The binding site on this target, an MPN domain-containing protein from an unclassified Candidatus Omnitrophota bacterium, poses a mixed chemical problem. One face of a helix presents a few greasy side chains set among charged and polar ones, and a nearby loop adds lysines, an asparagine and a proline. A binder must cover the greasy patches without stranding the polar groups around them. The binder here is a nanobody, a single antibody domain that makes most of its contacts through three loops, CDR1 to CDR3.

Target sequence: MITQIIIPNEIQEKIIAHCLKNYPKEACGILAGKGGQAEIIYPLINISENPELCYLIDAKEQLKVFKEIRAKSLEITAIYHSHTHTEAYPSAKDLELAFYPDSFYVIVTLADKNKPKIRAFKIIEGKIKELNIKEKETNG

Starting nanobody sequence: QVQLVETGGGLVQPGGSLRLSCTASGFTSSYKLLTWYRQAPGKQRELVAVILRLVDFTNYTDSVRGRFTISRDNTKNMVYLQMNSLKPEDTAVYYCNVSYNDSWGQGTQVTVSS

Predicted starting complex, target first:
């Protein structure tokens, strides 16, 4: 049973930087890598009509990123977005938009911009399971 | 225990410059942000500038944007605040802190007066 996702500290900071740069609008993007470990971040543009309250990734841009990931022999590790006013937990709308059950979902809260928090989830048929975020694979 | 030591404050004329230093020790690898704050007499502590530890990102409160520059030297475990074009309104005790830390250093006094 998968209980963790590996996001190196530099990638975690790149996510946070993207989210802070877009505040008060929600940021979004894709993480790619192998074996549940993120290696590349793809920041994307939030095209929602209400970008301070929700996010929407353009379908053409999402497809281009998926093709690039496949061309590099990588996998989608996670889809990420930020919440600017609420906790880092999937909203009802996030559950409705979780079309990729094999992907992890990473949510950043900027409710306190001085204390950004990152949480990760697996979402399958509306069921939420939180994952532990590790900075690297640890074998002792 | 995180330890925060601020230095570099002093008395300076309007239009002058100061460079503040923050030494931060005792950290785990968990913090991601280092922030300069200031507190003027009778006012609440306010954010001045923020820098990420590992990647190239900085941000500033509007009143100091273009005049103050935050920077870091990770090899020395140091963060700096270069303050140019100082105004009397910048008079305050300046503090640094890191994300998820509730303890404060003593701060360093900056006084801008003619």
């Amino acid at each position: 049973m998968i209980t963790q996702i590996i996001i190196p500290n530099e990638i975690q900071e790149k996510i946070i930087a993207h989210c802070l740069k877009n505040y008060p609008k929600e940021a979004c993007g894709i993480l790619a890598g192998k074996g549940g470990q993120a290696e590349i971040i793809y920041p994307l543009i939030n095209i929602s009509e209400n970008p301070e309250l929700c996010y929407l990734i353009d379908a053409k841009e999402q497809l281009k990123v998926f093709k690039e990931i496949r061309a590099k022999s990588l996998e989608i590790t996670a889809i990420y977005h930020s919440h600017t006013h609420t906790e880092a937990y999937p909203s009802a709308k996030d559950l409705e938009l979780a079309f990729y059950p094999d992907s992890f979902y990473v949510i950043v809260t900027l409710a306190d911009k001085n204390k950004p928090k990152i949480r990760a989830f697996k979402i399958i048929e509306g069921k939420i399971k939180e994952l532990n975020i590790k900075e690297k694979e640890t074998n002792g | 225990q995180v330890q925060l030591v601020e230095t570099g404050g002093g008395l300076v004329q309007p239009g002058g410059s100061l460079r503040l230093s923050c030494t931060a020790s005792g950290f785990t690898s968990s913090y991601k942000l280092l922030t300069w704050y200031r507190q003027a007499p009778g006012k609440q502590r306010e954010l001045v500038a923020v820098i990420l530890r590992l990647v190239d990102f900085t941000n500033y409160t509007d009143s100091v944007r273009g005049r103050f520059t935050i920077s870091r030297d990770n090899t020395k475990n140091m963060v700096y605040l270069q303050m140019n074009s100082l105004k009397p309104e910048d008079t305050a005790v300046y503090y640094c802190n890191v994300s998820y830390n509730d303890s404060w250093g003593q701060g360093t006094q900056v006084t801008v007066s003619s």

Residues are numbered sequentially along each chain. In the starting model, CDR2 lay along the target helix, with Leu52, Leu54 and Phe57 against it. CDR1 placed Lys32 near target Gln12, and CDR3 met the target loop at Lys115 and Pro116. All structures and outcomes here are computed: each variant was judged by how favorably a structure prediction model rated its interface, and real binding remains untested.

## Round 1: F57M

With F57M in place, the binder was predicted to fall far behind the starting design, which remained the current lead. Phe57, in CDR2, had rested on target Ala17, Leu20 and Lys21. The model could not place the methionine variant reliably, so its contacts are unknown. A plausible reason is that a flexible, linear side chain covers this patch less well than a flat aromatic ring.

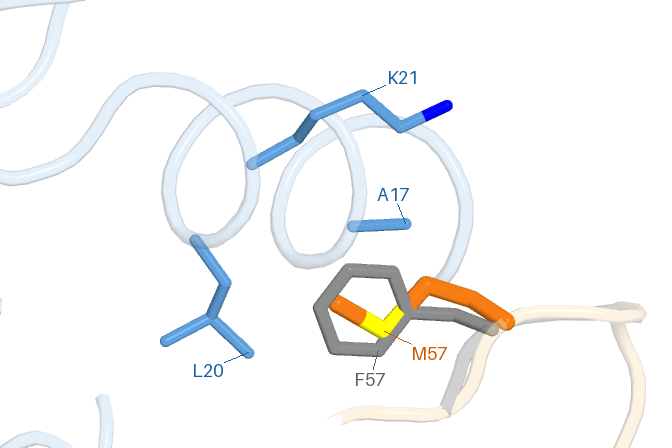
Close-up of F57M beside target Ala17, Leu20 and Lys21, with the old side chain in gray, the new one in orange and the target's residues in blue. Throughout, dashed lines are the polar contacts of just the one model drawn; the text goes by what most predictions agree on, which may be fewer bonds.

## Round 2: L52I/L54I

L52I/L54I was expected to weaken the complex with the target severely, and the current lead was kept. Both positions are in CDR2. Leu52 had covered target Glu13 and Ala17, while Leu54 had touched target Asn9 and Glu13 and hydrogen-bonded to Glu13 through its backbone. No trustworthy placement emerged for the variant. Isoleucine is as greasy as leucine but branches closer to the backbone, so shape may have been the difficulty; the round cannot say at which position.

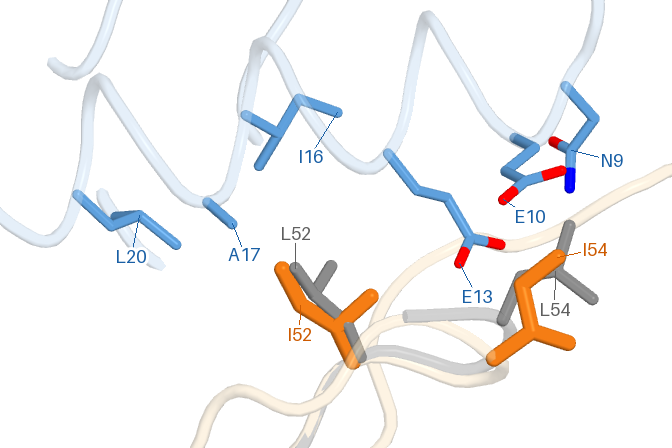
Close-up of L52I and L54I near target Asn9, Glu10, Glu13, Ile16, Ala17 and Leu20.

## Round 3: L52F/F57Y

According to the prediction, the L52F/F57Y variant bound the target far worse than the current lead, which was retained. Leu52 had sat over target Glu13 and Ala17, and Phe57 over Ala17, Leu20 and Lys21. Again the model gave no dependable arrangement. Phenylalanine is bulkier than leucine and may have crowded the helix, whereas F57Y only adds a hydroxyl to an existing ring. The two effects were not separated.

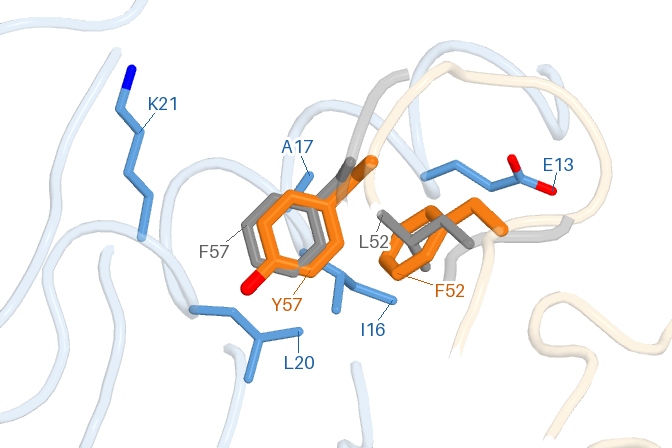
Close-up of L52F and F57Y near target Glu13, Ile16, Ala17, Leu20 and Lys21.

## Round 4: K32R/F57I

With K32R/F57I in place, the binder was predicted to do far worse than the current lead, which did not change. Lys32, in CDR1, had hydrogen-bonded to target Gln12 and lain against Gln12, Glu13 and Ile16. Phe57 had covered Ala17, Leu20 and Lys21. The variant's own contacts could not be modelled with confidence. K32R preserves the positive charge, while F57I removes an aromatic ring, so the latter may be the costlier change, though this remains an inference.

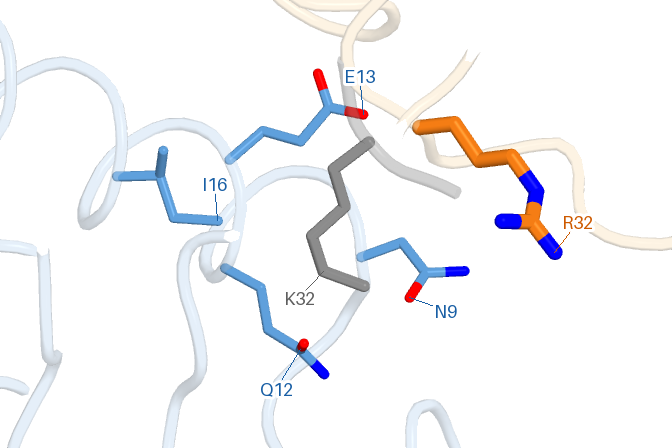
Close-up of K32R, with the variant laid onto the earlier design's pose, near target Asn9, Gln12, Glu13 and Ile16.

## Round 5: S29N/F57Y

S29N/F57Y was expected to strengthen the complex with the target, and this variant became the current lead. Ser29, in CDR1, had made no lasting contact; Asn29 now grazed target Asn9. Tyr57 covered the same target residues as Phe57 had: Ala17, Leu20 and Lys21. Binder Tyr100 no longer rested on target Lys117. Tyrosine keeps the ring and adds a polar group, which may suit a patch bordered by lysine, but the gain belongs to the pair.

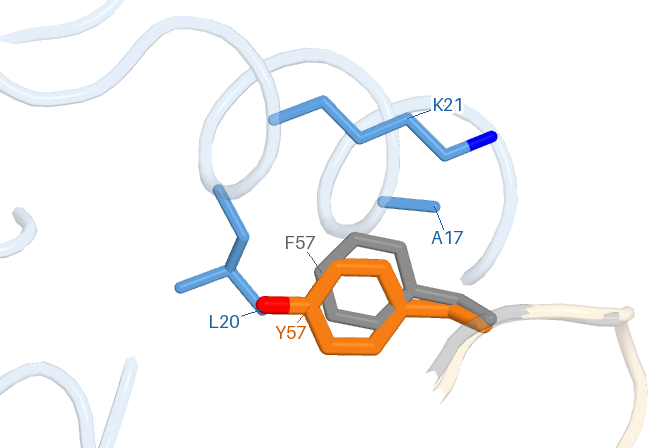
Close-up of F57Y beside target Ala17, Leu20 and Lys21.

## Round 6: K32Y

According to the prediction, the K32Y variant bound the target about as well as the current lead, so Lys32 was kept. Tyr32 still hydrogen-bonded to target Gln12 and lay against Gln12 and Ile16. It exchanged contact with Glu13 for contact with Ile118, and binder Tyr100 gained a hydrogen bond to the backbone of target Lys115. An aromatic ring may have gained greasy contact while giving up a favorable charge near Glu13, leaving little net change.

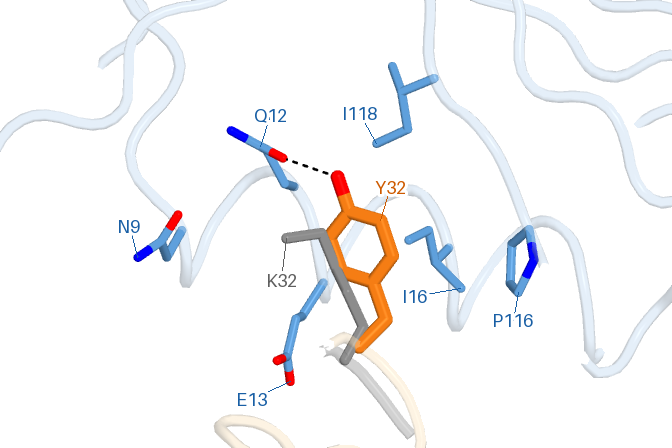
Close-up of K32Y near target Asn9, Gln12, Glu13, Ile16, Pro116 and Ile118.

## Round 7: V55I/Y57F

With V55I/Y57F in place, the binder was predicted to underperform the current lead, which was retained. Both residues are in CDR2. Ile55 kept Val55's backbone hydrogen bond to target Glu13 and its contacts with Glu13 and Lys14, and also reached Glu10. Phe57 covered the same three target residues as Tyr57. Elsewhere, binder Tyr37 gained a hydrogen bond and contact with target Asn114, while Leu33 lost its contact there. These contacts do not explain the decline, and the substitutions were not tested apart.

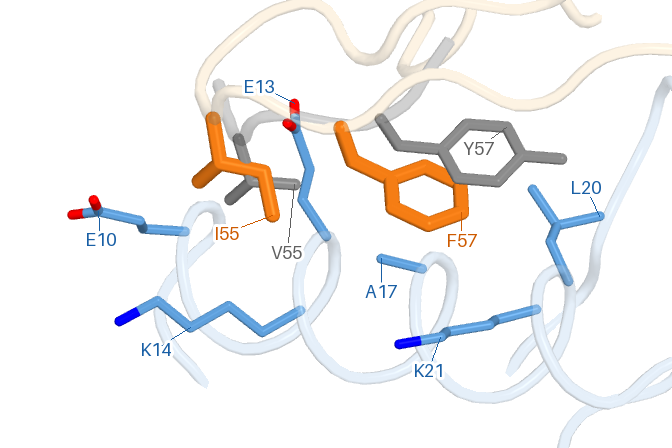
Close-up of V55I and Y57F near target Glu10, Glu13, Lys14, Ala17, Leu20 and Lys21.

## Round 8: Y57D

Y57D was expected to weaken the complex with the target greatly, and Tyr57 stayed in the current lead. That tyrosine had covered target Ala17, Leu20 and Lys21. No reliable pose was found for the aspartate variant. Aspartate could in principle attract Lys21, but it is small and charged, and so probably a poor cover for Ala17 and Leu20.

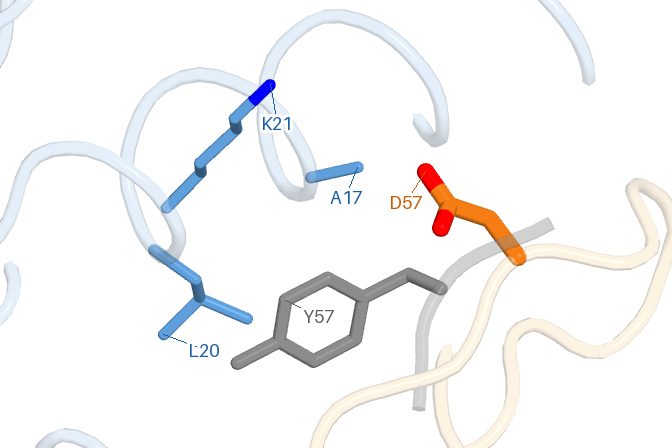
Close-up of Y57D beside target Ala17, Leu20 and Lys21.

## Round 9: Y31S/Y100H

According to the prediction, the Y31S/Y100H variant bound the target better than the current lead and took its place. Residue 31, in CDR1, only brushed target Glu13 both before and after. In CDR3, His100 reproduced Tyr100's contact with target Lys115 and its side-chain hydrogen bond to the backbone of Pro116. Elsewhere, binder Asn29 gained a hydrogen bond to target Glu135, Leu47 met Asn114 and Leu52 reached Ile16, while Tyr57 lost contact with Ala17. The new contacts away from the substituted positions may account for the gain, which cannot be divided between the two changes.

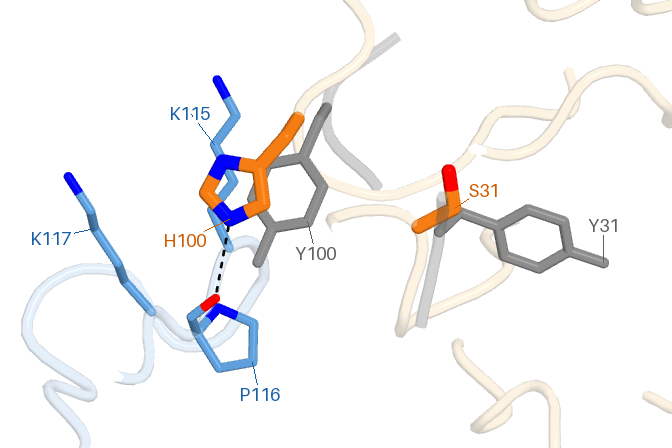
Close-up of Y31S and Y100H, with target Lys115, Pro116 and Lys117 drawn.

## Round 10: L52I/Y57F

With L52I/Y57F in place, the binder was predicted to fall far short of the current lead, which was kept. Ile52 touched the same target residues as Leu52: Glu13, Ile16 and Ala17. Phe57 held Leu20 and Lys21 and regained Ala17. Binder Lys32 also met Glu13, and Asp102 formed a salt bridge with target Lys115. However, binder Arg53 lost its backbone hydrogen bond to Glu13. That loss may have contributed, perhaps because a differently branched side chain shifted the loop.

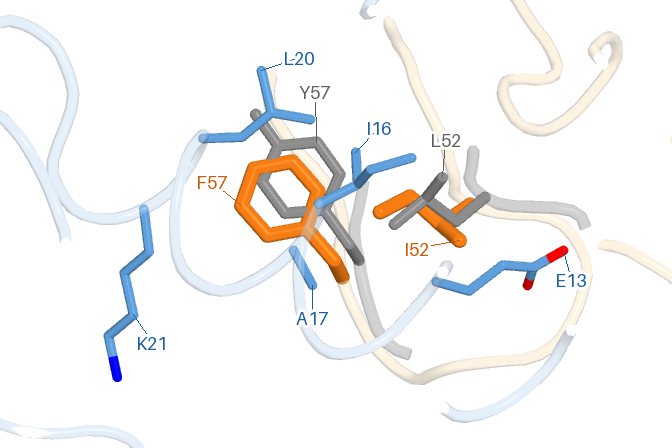
Close-up of L52I and Y57F near target Glu13, Ile16, Ala17, Leu20 and Lys21.

## Round 11: N29Y/K32S

N29Y/K32S was expected to weaken the complex with the target, so the current lead was unchanged. Asn29 had hydrogen-bonded to target Glu135, but Tyr29 made no stable contact. Lys32 had hydrogen-bonded to target Asn9 and Gln12 and rested on Gln12 and Ile16; Ser32 only skimmed Glu13. Gains elsewhere, including a salt bridge between binder Asp102 and target Lys115, did not compensate. Serine is probably too short to replace lysine's reach, though N29Y may share the blame.

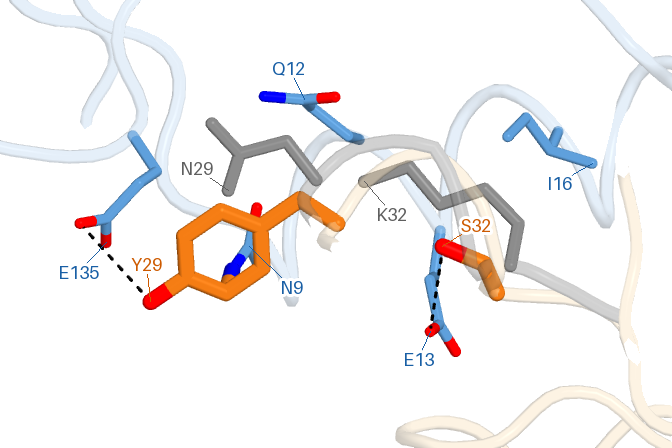
Close-up of N29Y and K32S near target Asn9, Gln12, Glu13, Ile16 and Glu135.

## Round 12: L54M/D102E

According to the prediction, the L54M/D102E variant bound the target far worse than the current lead, which remained in place. Met54 kept Leu54's contacts with target Asn9 and Glu13 and its backbone hydrogen bond to Glu13, and added Glu10. In CDR3, Glu102 formed a salt bridge with target Lys115, which Asp102 had only grazed. Binder Leu52 lost contact with Ile16. On contacts alone the variant looks sound, so the size of the drop is unexplained.

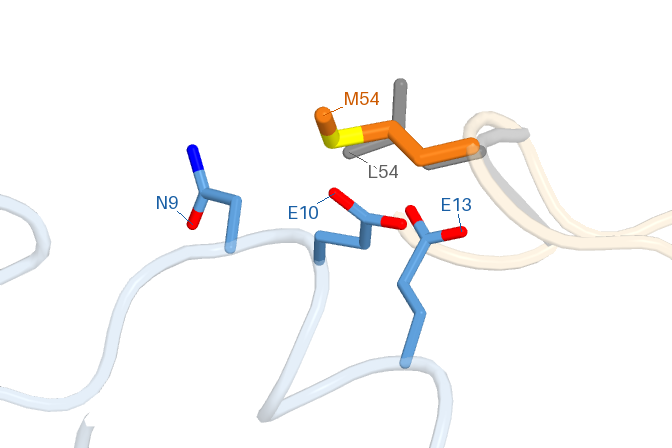
Close-up of L54M near target Asn9, Glu10 and Glu13.

## Round 13: K32Y

With K32Y in place, the binder was predicted to outperform the current lead and replaced it. This substitution had made little difference in an earlier background, before Y31S/Y100H. Tyr32 gave up Lys32's hydrogen bond to target Asn9 but kept the one to Gln12, along with contact with Gln12 and Ile16, and added Ile118. Greasy contact from the aromatic ring may explain the benefit; why it appeared only in this background is unclear.

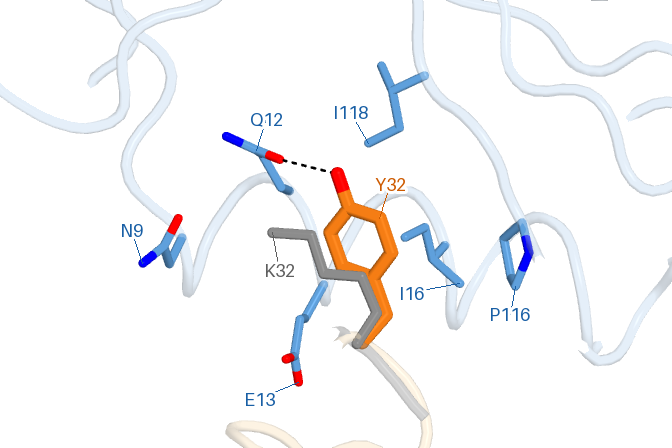
Close-up of K32Y near target Asn9, Gln12, Glu13, Ile16, Pro116 and Ile118.

## Round 14: L52F/L54N

L52F/L54N was expected to weaken the complex with the target drastically, and both leucines stayed in the current lead. Leu52 had covered target Glu13 and Ala17; Leu54 had touched Asn9 and Glu13 and hydrogen-bonded to Glu13 through its backbone. The variant could not be positioned with confidence. Extra bulk at 52 and lost greasy surface at 54 are both plausible causes, and the round does not separate them.

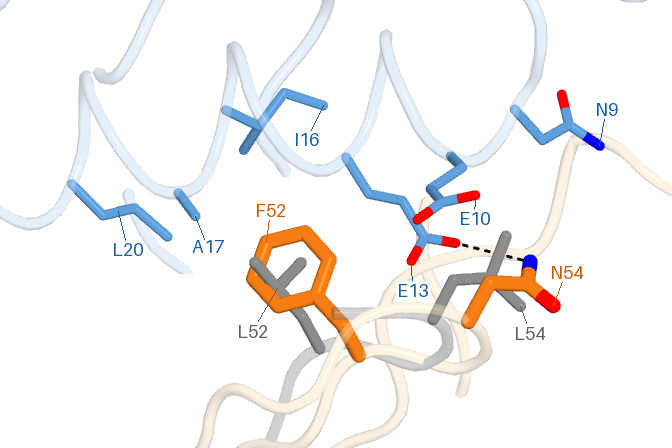
Close-up of L52F and L54N near target Asn9, Glu10, Glu13, Ile16, Ala17 and Leu20.

## Round 15: V50I

According to the prediction, the V50I variant bound the target worse than the current lead, which kept Val50. This CDR2 residue only grazed target Asn114, and isoleucine did the same. The contacts offer no explanation; the slightly larger side chain may have disturbed its surroundings within the binder.

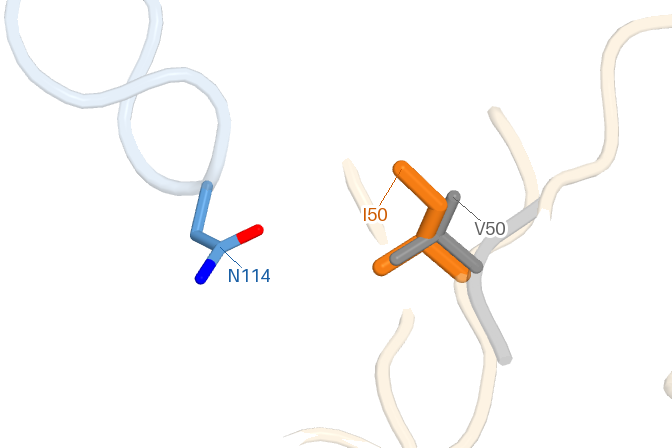
Close-up of V50I beside target Asn114.

## Round 16: Y32N

With Y32N in place, the binder was predicted to underperform the current lead, so Tyr32 was retained. Asn32 still touched target Ile16 but lost the hydrogen bond to Gln12 and the contacts with Gln12 and Ile118. Asparagine is polar but small and has no ring, which probably left this area less well covered.

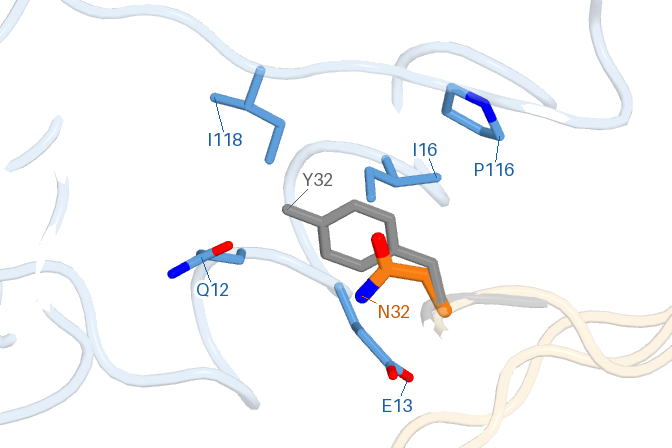
Close-up of Y32N near target Gln12, Glu13, Ile16, Pro116 and Ile118.

## The final design

The variant adopted with K32Y in round 13 was the overall best, predicted to bind far better than the starting design. It carries S29N, Y31S, K32Y, F57Y and Y100H.

Final nanobody sequence: QVQLVETGGGLVQPGGSLRLSCTASGFTNSSYLLTWYRQAPGKQRELVAVILRLVDYTNYTDSVRGRFTISRDNTKNMVYLQMNSLKPEDTAVYYCNVSHNDSWGQGTQVTVSS

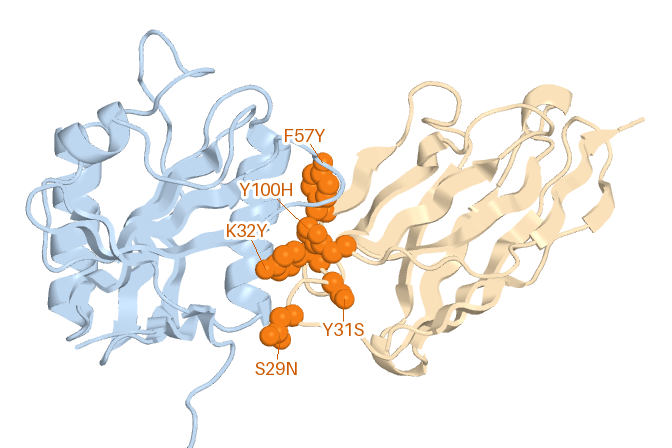
The whole final complex, with the target in pale blue, the binder in pale orange and the side chains that differ from the start shown as orange spheres.

## What this target wants from a binder

The predictions favor a CDR2 that covers the helix with greasy side chains. At position 57, they favor an aromatic residue over target Leu20 and Lys21, near Ala17. Methionine and aspartate each failed there alone. Tyrosine looks preferable to phenylalanine, but every comparison included a second change.

Leucine is the safest choice at 52 and 54, facing Glu13 with Ala17 and Asn9 respectively. Every replacement tried was predicted to be far worse, though always alongside another substitution. Backbone hydrogen bonds from Arg53, Leu54 and Val55 to target Glu13 also recur in the best model, so changes that might shift this loop deserve caution. Val50 is best left alone, even though it hardly meets the target.

In CDR1, position 32 favors tyrosine, which can combine a hydrogen bond to Gln12 with contact to Ile16 and Ile118. Its advantage over lysine depended on background, while asparagine was too small a substitute. Asparagine at 29 can hydrogen-bond to Glu135, although its own contribution was never isolated.

In CDR3, histidine at 100 suits the loop at Lys115 and Pro116, with its benefit still tied to Y31S. Finally, added contacts are not enough: several variants kept or gained them and were still predicted to bind worse.